Scientist: The binder covers a patch of helices and loops, with acidic side chains alongside aromatic rings and exposed backbone. The target is a molybdenum cofactor guanylyltransferase from Alcaligenaceae, or possibly one domain of it: MLAGLSTPLPSLAAVILAGGLGRRMGYQQKGLLSLNQRPLIEHILDKISPYTEHIMISANAAHEQYQAFGYPVVADLAPYQQRGPLAGIYSGITQLAEDIELIQILPCDSPYLPNNLAWLFYQYLESHPDKDLVVAATDDKVHPVIMQCRRRILQPLKTYLDDPAKQNRVMGFIRSCDYGTIQFSNHQQFTNINEPSLLAGYQV

The binder is a nanobody, numbered sequentially along the chain rather than by an antibody scheme: QVQLVESGGGLVRTGGSLRLSCAASGSTSGIRYMKWYRQAPGLQREWIATIRRDGVVAYASSVEGRFTGSRENEETVYLYLNNLEPEDTAVYYCEVRFFYSGDSYWGQGTQVTVSS

Predicted structure:
Amino acid sequence: MLAGLSTPLPSLAAVILAGGLGRRMGYQQKGLLSLNQRPLIEHILDKISPYTEHIMISANAAHEQYQAFGYPVVADLAPYQQRGPLAGIYSGITQLAEDIELIQILPCDSPYLPNNLAWLFYQYLESHPDKDLVVAATDDKVHPVIMQCRRRILQPLKTYLDDPAKQNRVMGFIRSCDYGTIQFSNHQQFTNINEPSLLAGYQV
Amino acid sequence: QVQLVESGGGLVRTGGSLRLSCAASGSTSGIRYMKWYRQAPGLQREWIATIRRDGVVAYASSVEGRFTGSRENEETVYLYLNNLEPEDTAVYYCEVRFFYSGDSYWGQGTQVTVSS
């Protein structure tokens, strides 16, 4: 039986958030820092590549370094620059082909995510057509940038970004949508890599 | 064990063209992508192109429009160098990277020399 083998998921794309808050990391490109001699973004690419070839890297710096991984790199579109991760999500989705219907959003700093995460989100949305998106949760935590959304969120997201009174936090936008959650029992798979001593610069 | 062999380098006049090839052999299951780099004397190695498993190619801005990458099969890629200039003189290297392990292997390089 082929249980556990990854299968491409129709009409699915991914946007990997690589360049959100470089200022807080001392302008380091976190996605290019190595964990176990592999850049963080490569760990994320391994999680999503089995399910789709349509991958965008959202980054506002180091464009050629990210392009070297073989995927398009999208910077935040002009009116939404400096609007945080929502700008990257919006700008990434706008560049996807029109036949893409579902989009997996992933951060670059969660290298231990479950291998079947995108599949679980895909199945959830297929069985809940009323939901705009589904987001990951562990214990009592929600992980807002680990979500899968329908393309139809694009116009509401634009409206949200166009409103200067709205906060830039991803969860703020999610709360304005019809969203679901999927609970994951192993919270360690959702660990963000935030310790510089665990990372080294990708050199080759 | 994986071995990479680059070939196709040589001496060419400005404006000329060359085709480089890179062939991987050995335990090649699980190749993620194959990349081209170059290194001119006294300079750091420069990324040129990444050829994905599905054949899509990303290019460095310095060569886009002049160089074309392609994939023959899972183990063999090409780099077509067109409209060559003296500044393209370098040793051209191929790298293969694997899914999951992140293992990386390099060839010995092939010399490209562009004369005026």

Colleague: The structures and the effect of each mutation all come from computer prediction, with nothing measured. Each mutant is built on the running best and compared with it.

Scientist: Take R32Y+Y33F+Y100W. In CDR1, Arg32 forms a salt bridge with target Asp46 and touches Leu45 and Ser49, while Tyr33 hydrogen-bonds to target Glu42 and lies against Phe69. In CDR3, Tyr100 rests on target Asp46, its backbone bonding to that residue and Arg38.

Colleague: This mutant comes out far behind in the prediction, with no reliable placement on the target. Losing a positive charge beside acidic residues may hurt, but the three mutations can't be separated.

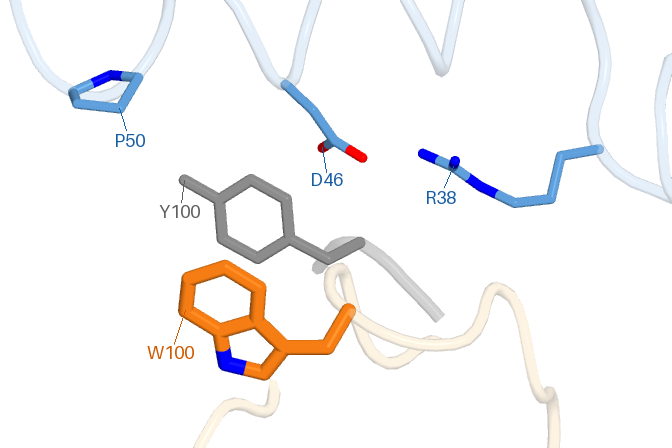
Y100W overlaid on the earlier pose near target Arg38, Asp46 and Pro50, with the old side chain gray, the new one orange and the target blue. Only one of the repeated predictions is pictured each time, with dashes for its possible hydrogen bonds; the text goes by what most predictions agree on, which may be fewer bonds.

Scientist: What about T50V+A58L+R97Q? In CDR2, Thr50 hydrogen-bonds to the backbone of target Ala68, and Ala58 touches target Gly70. CDR3's Arg97 pairs with target Glu42 and bonds to Tyr202, but sits near the like-charged Arg38.

Colleague: It is predicted to be deleterious. Leu58 reaches target Gln67 and Tyr71 as well, but Val50 lacks the hydroxyl for the backbone bond, and Gln97 offers Glu42 only a hydrogen bond. The polar losses may outweigh the added packing.

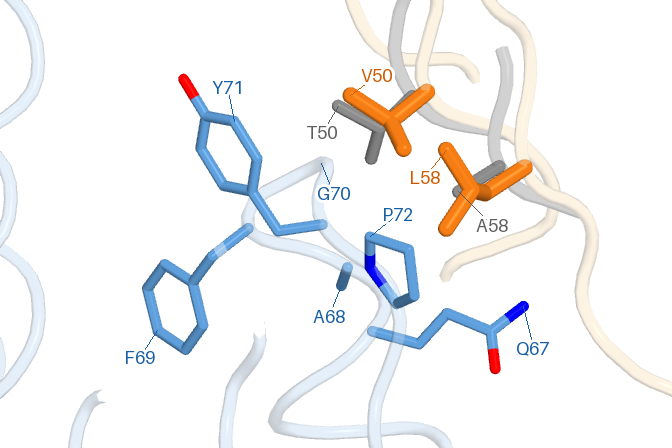
T50V and A58L beside the target stretch from Gln67 to Pro72.

Scientist: And Y33I+K35V+Y100K? Tyr33 meets target Glu42 and Phe69, Lys35 bonds to the backbone of target Ala68, and Tyr100 contacts target Arg38 and Asp46.

Colleague: That is expected to enhance affinity greatly, and it becomes the running best. Ile33 still touches Phe69, Val35 makes no lasting contact, and Lys100 keeps the backbone bond to Asp46. Binder Arg32 switches from Asp46 to Glu42 and bonds to Phe69's backbone. Removing the tyrosine at 33 may make room for it, though no mutation is tested alone.

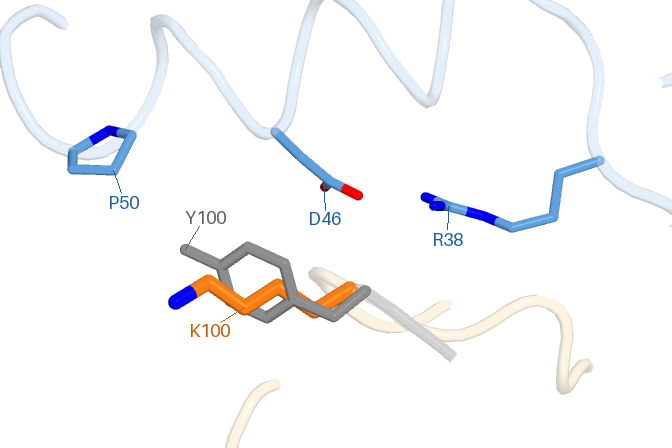
Y100K near target Arg38, Asp46 and Pro50.

Scientist: How does F99H fare? Phe99, in CDR3, lies against target Ser49.

Colleague: The prediction puts it far behind. His99 only grazes target Asp46 and Ser49. Such a small contact change hardly explains the result; perhaps the phenyl ring helps shape the loop.

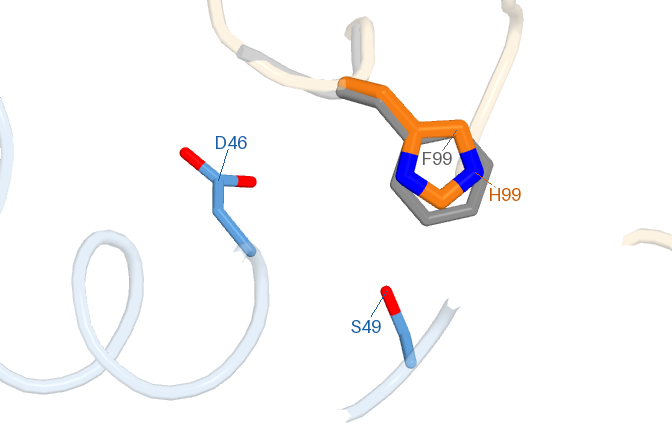
F99H beside target Asp46 and Ser49.

Scientist: Consider I33Y+Y59F+G102Q. Ile33 touches target Phe69, Tyr59 just brushes target Gln67, and Gly102 skims target Gln37 and Arg38.

Colleague: It is predicted to be strongly deleterious. The pose shifts, Phe59 has no stable contact, and Gln102 meets target Asn36 and Arg38. Tyr33 bonds to Glu42 again, while binder Arg32 regains Asp46 and loses Phe69's backbone. That suggests the tyrosine displaces the arginine, although the other mutations may contribute.

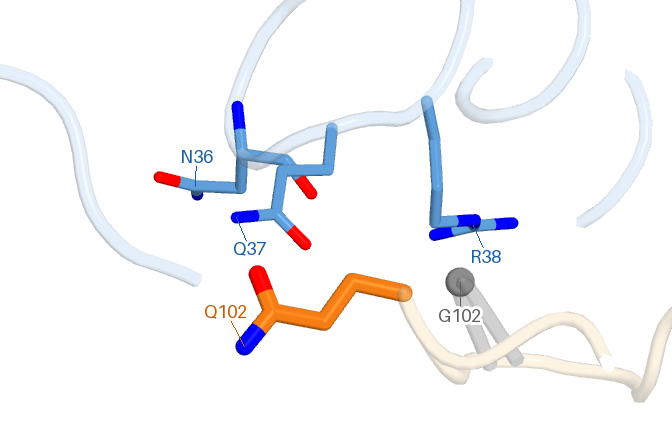
G102Q near target Asn36, Gln37 and Arg38.

Scientist: What of R32I alone? Arg32 holds target Glu42 and the backbone of Phe69.

Colleague: A large reduction in affinity is expected, and no dependable pose emerges. Isoleucine's side chain offers neither charge nor hydrogen-bond donors, so both links are presumably lost.

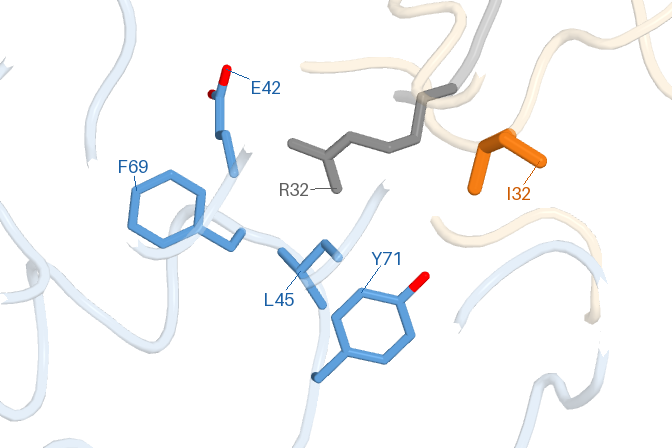
R32I with target Glu42, Leu45, Phe69 and Tyr71.

Scientist: And A58Q? Ala58 now makes only glancing contact with target Gln67.

Colleague: It comes out ahead in the prediction and is carried forward as the running best. Gln58 hydrogen-bonds to Gln67 and lies across target Gly70, Tyr71 and Pro72. The longer side chain seems to cover surface that alanine leaves bare.

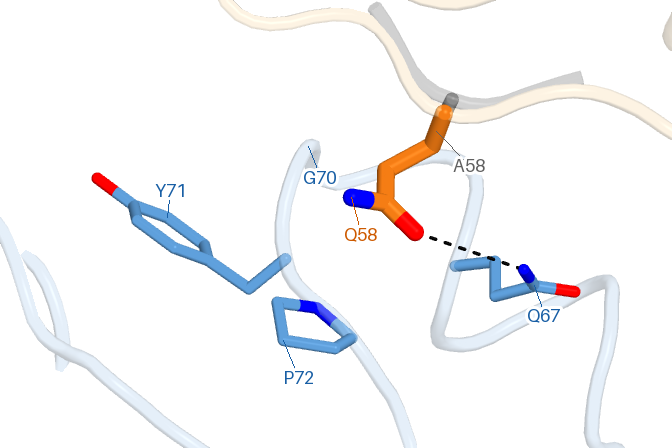
A58Q beside target Gln67, Gly70, Tyr71 and Pro72.

Scientist: How about S101F? Ser101, in CDR3, bonds through its backbone to target Arg38.

Colleague: That mutation is predicted to be highly deleterious. Phe101 presses on target Arg38 and Asp46, but binder Lys100 loses its bond to Asp46, and binder Arg52 loses its salt bridge to Glu53 and its bond to Gly70. The ring may push the binder out of register.

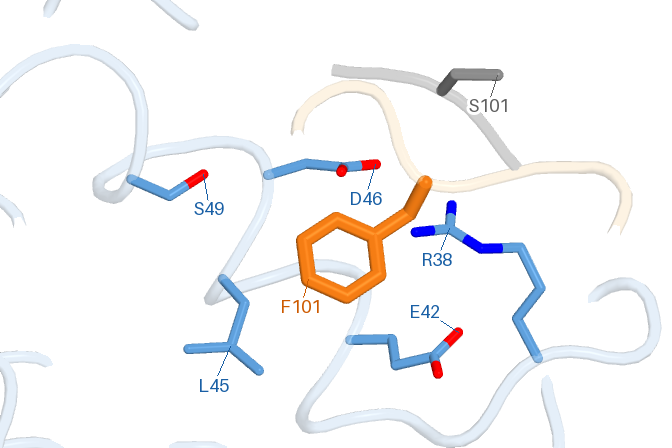
S101F near target Arg38, Glu42 and Asp46, with the old binder overlaid on the new pose.

Scientist: Then R32M, replacing the arginine that links target Glu42 and Phe69?

Colleague: It falls far behind in the prediction, and its placement is uncertain. Methionine is long and flexible but uncharged, so reach alone seems insufficient.

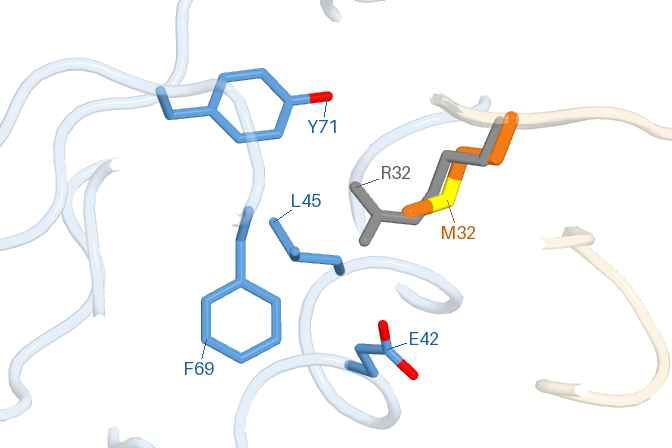
R32M overlaid on the earlier pose near target Glu42, Leu45, Phe69 and Tyr71.

Scientist: What happens with I33Y+Q58A+K100I? Ile33 touches target Phe69, Gln58 spans target Gln67 to Pro72, and Lys100's backbone bonds to target Asp46.

Colleague: Affinity is expected to drop sharply. Ala58 touches only Gly70, and Ile100 loses the backbone bond. Tyr33 takes Glu42, and binder Arg32 again retreats to Asp46, supporting the idea that they compete. Binder Arg52 also loses its salt bridge, so the cost may be shared.

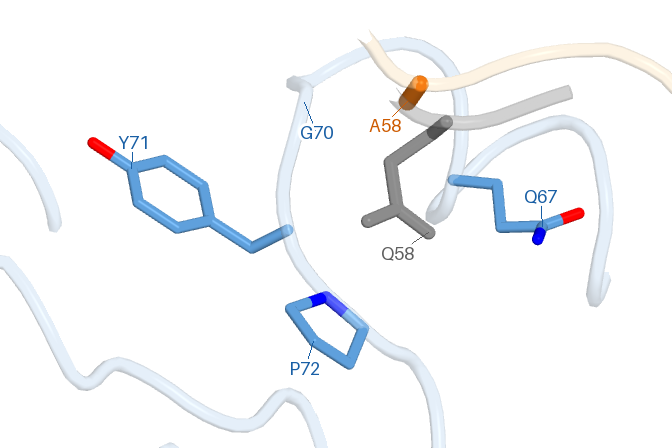
Q58A beside target Gln67, Gly70, Tyr71 and Pro72.

Scientist: And R52Q? Arg52, in CDR2, pairs with target Glu53, bonds to the backbones of Glu53 and Gly70, and lies against Gly70 and Tyr71.

Colleague: It is predicted to be severely deleterious, leaving no trustworthy pose. Shorter and uncharged, glutamine probably cannot tie those two target loops together.

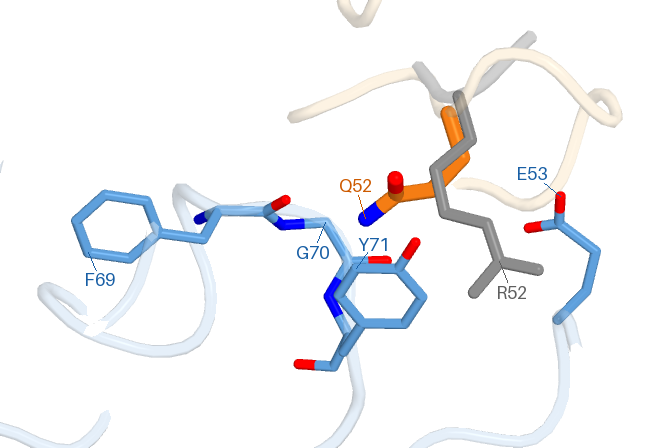
R52Q overlaid on the earlier pose near target Glu53, Gly70 and Tyr71.

Scientist: What about Q58V? Gln58 bonds to target Gln67 and covers Gly70, Tyr71 and Pro72.

Colleague: This one is predicted to be neutral, so glutamine stays. Val58 packs against Gln67 and Gly70 with no hydrogen bond. Filling the space may matter more than the bond.

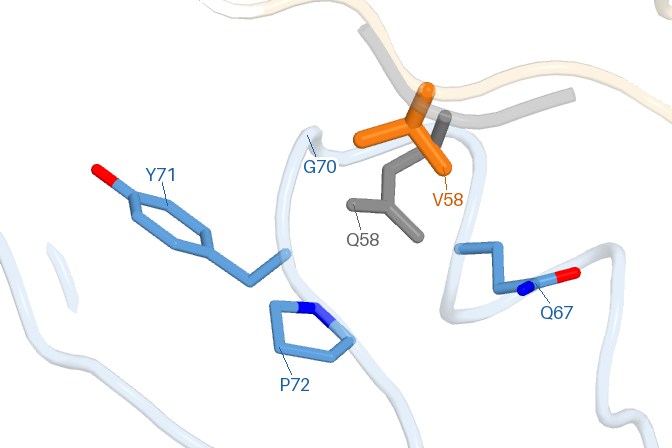
Q58V beside target Gln67, Gly70, Tyr71 and Pro72.

Scientist: And S101Y, where serine's backbone meets target Arg38?

Colleague: The mutant lands far behind in the prediction. Tyr101 bonds to the backbone of target Asn36 and touches Arg38 and His43, but the original bond is gone. As with phenylalanine, bulk here seems to cost more than new contacts repay.

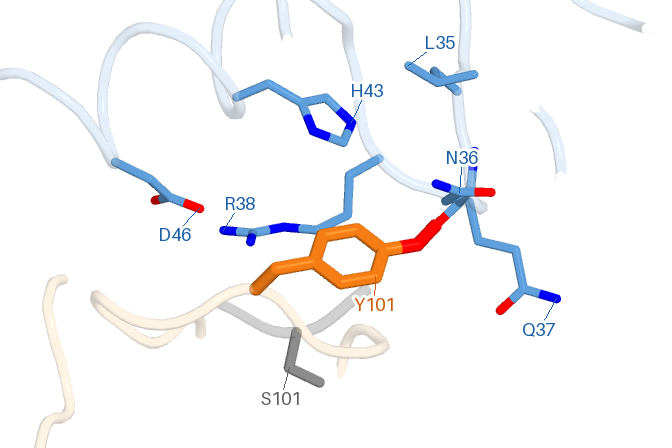
S101Y near target Asn36, Arg38 and His43.

Scientist: Take T50V+F99Y+K100L. Thr50 bonds to the backbone of target Ala68, Phe99 now only brushes target Asp46 and Ser49, and Lys100's backbone bonds to Asp46.

Colleague: It is expected to reduce affinity substantially. Leu100 keeps its bond and Tyr99 reaches target Leu2 and Glu53, but Val50 loses its hydrogen bond, and binder Gln58 loses its bond to Gln67 and its contact with Pro72. A loosened CDR2 could be responsible, though no single mutation can be blamed.

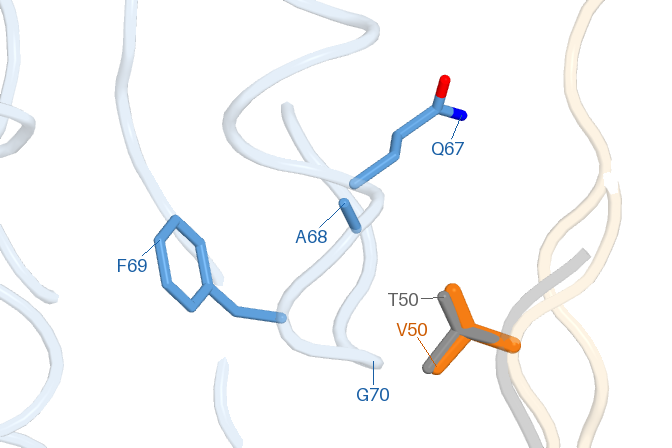
T50V beside target Gln67, Ala68, Phe69 and Gly70.

Scientist: How does R32K+R97K+G102N do? Both arginines pair with target Glu42, Arg32 also bonds to Phe69's backbone, and Gly102 skims target Gln37 and Arg38.

Colleague: It comes out far behind in the prediction, without a credible pose. The charges are preserved, so arginine's broad, multi-donor tip may matter, or asparagine may distort the loop.

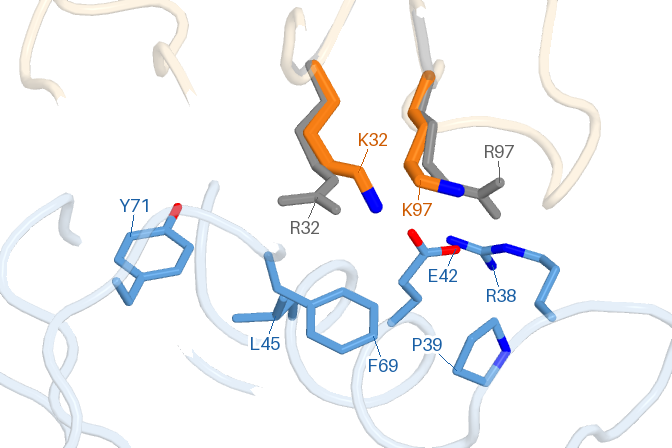
R32K and R97K overlaid on the earlier pose near target Arg38, Glu42 and Phe69.

Scientist: And K100Q alone? Lys100 contacts target Asp46 through its backbone.

Colleague: Affinity is expected to stay about the same, and lysine is retained. Gln100 keeps the bond and rests against Asp46, so a positive charge appears unnecessary here.

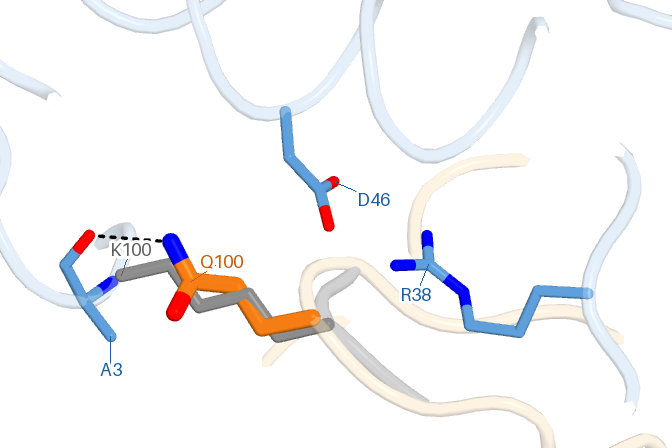
K100Q near target Ala3, Arg38 and Asp46.

Scientist: What about F98W+F99L+G102S? All three binder residues make only light contact: Phe98 with target Arg38, Phe99 with Asp46 and Ser49, and Gly102 with Gln37 and Arg38.

Colleague: Together they are predicted to be strongly deleterious. Trp98 has no persistent contact, Leu99 grazes Ser49, Ser102 leans on Arg38, and binder Gln58 loses its bond to Gln67. These changes explain little, so CDR3's shape may be at issue.

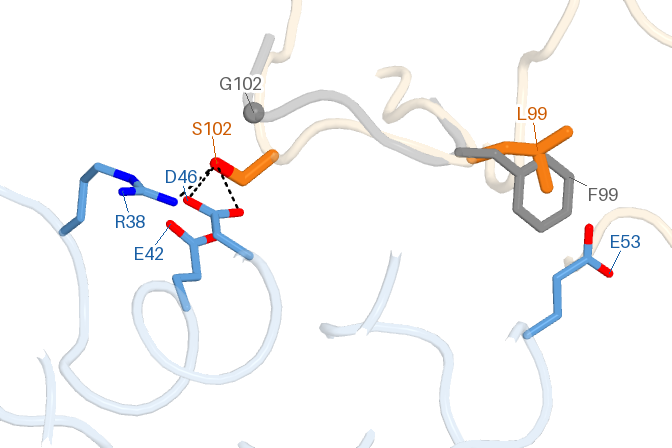
G102S and F99L near target Arg38, Glu42, Asp46 and Glu53, with the old binder overlaid on the new pose.

Scientist: Which design is best overall?

Colleague: Y33I+K35V+A58Q+Y100K, which comes out far ahead of the start in the prediction and has a confidently modelled interface: QVQLVESGGGLVRTGGSLRLSCAASGSTSGIRIMVWYRQAPGLQREWIATIRRDGVVQYASSVEGRFTGSRENEETVYLYLNNLEPEDTAVYYCEVRFFKSGDSYWGQGTQVTVSS

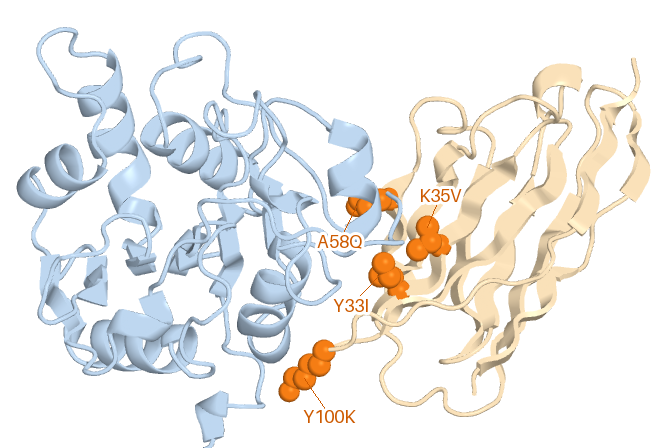
The final complex, with the target pale blue, the binder pale orange and the side chains that differ from the start as orange spheres.

Scientist: So what does this target want from a binder?

Colleague: The predictions favor arginines facing its glutamates: binder Arg32 and Arg52, which also grip target backbone, and probably Arg97 beside Arg32 at Glu42. They favor isoleucine at 33 against target Phe69, though it enters only alongside Val35 and Lys100. At 58, glutamine or valine suits the surface around target Gln67 and Gly70. Binder Thr50 bonds to target Ala68, while framework Trp47 and Ser61 meet the helix bearing Glu64, but their individual worth is untested.

In CDR3, the predictions favor keeping Phe99 and a small residue at 101, with lysine or glutamine at 100, preserving the backbone bonds to target Arg38 and Asp46. They disfavor uncharged replacements at 32 or 52, aromatic rings at 101 and, less certainly, tyrosine at 33 or replacing Gly102.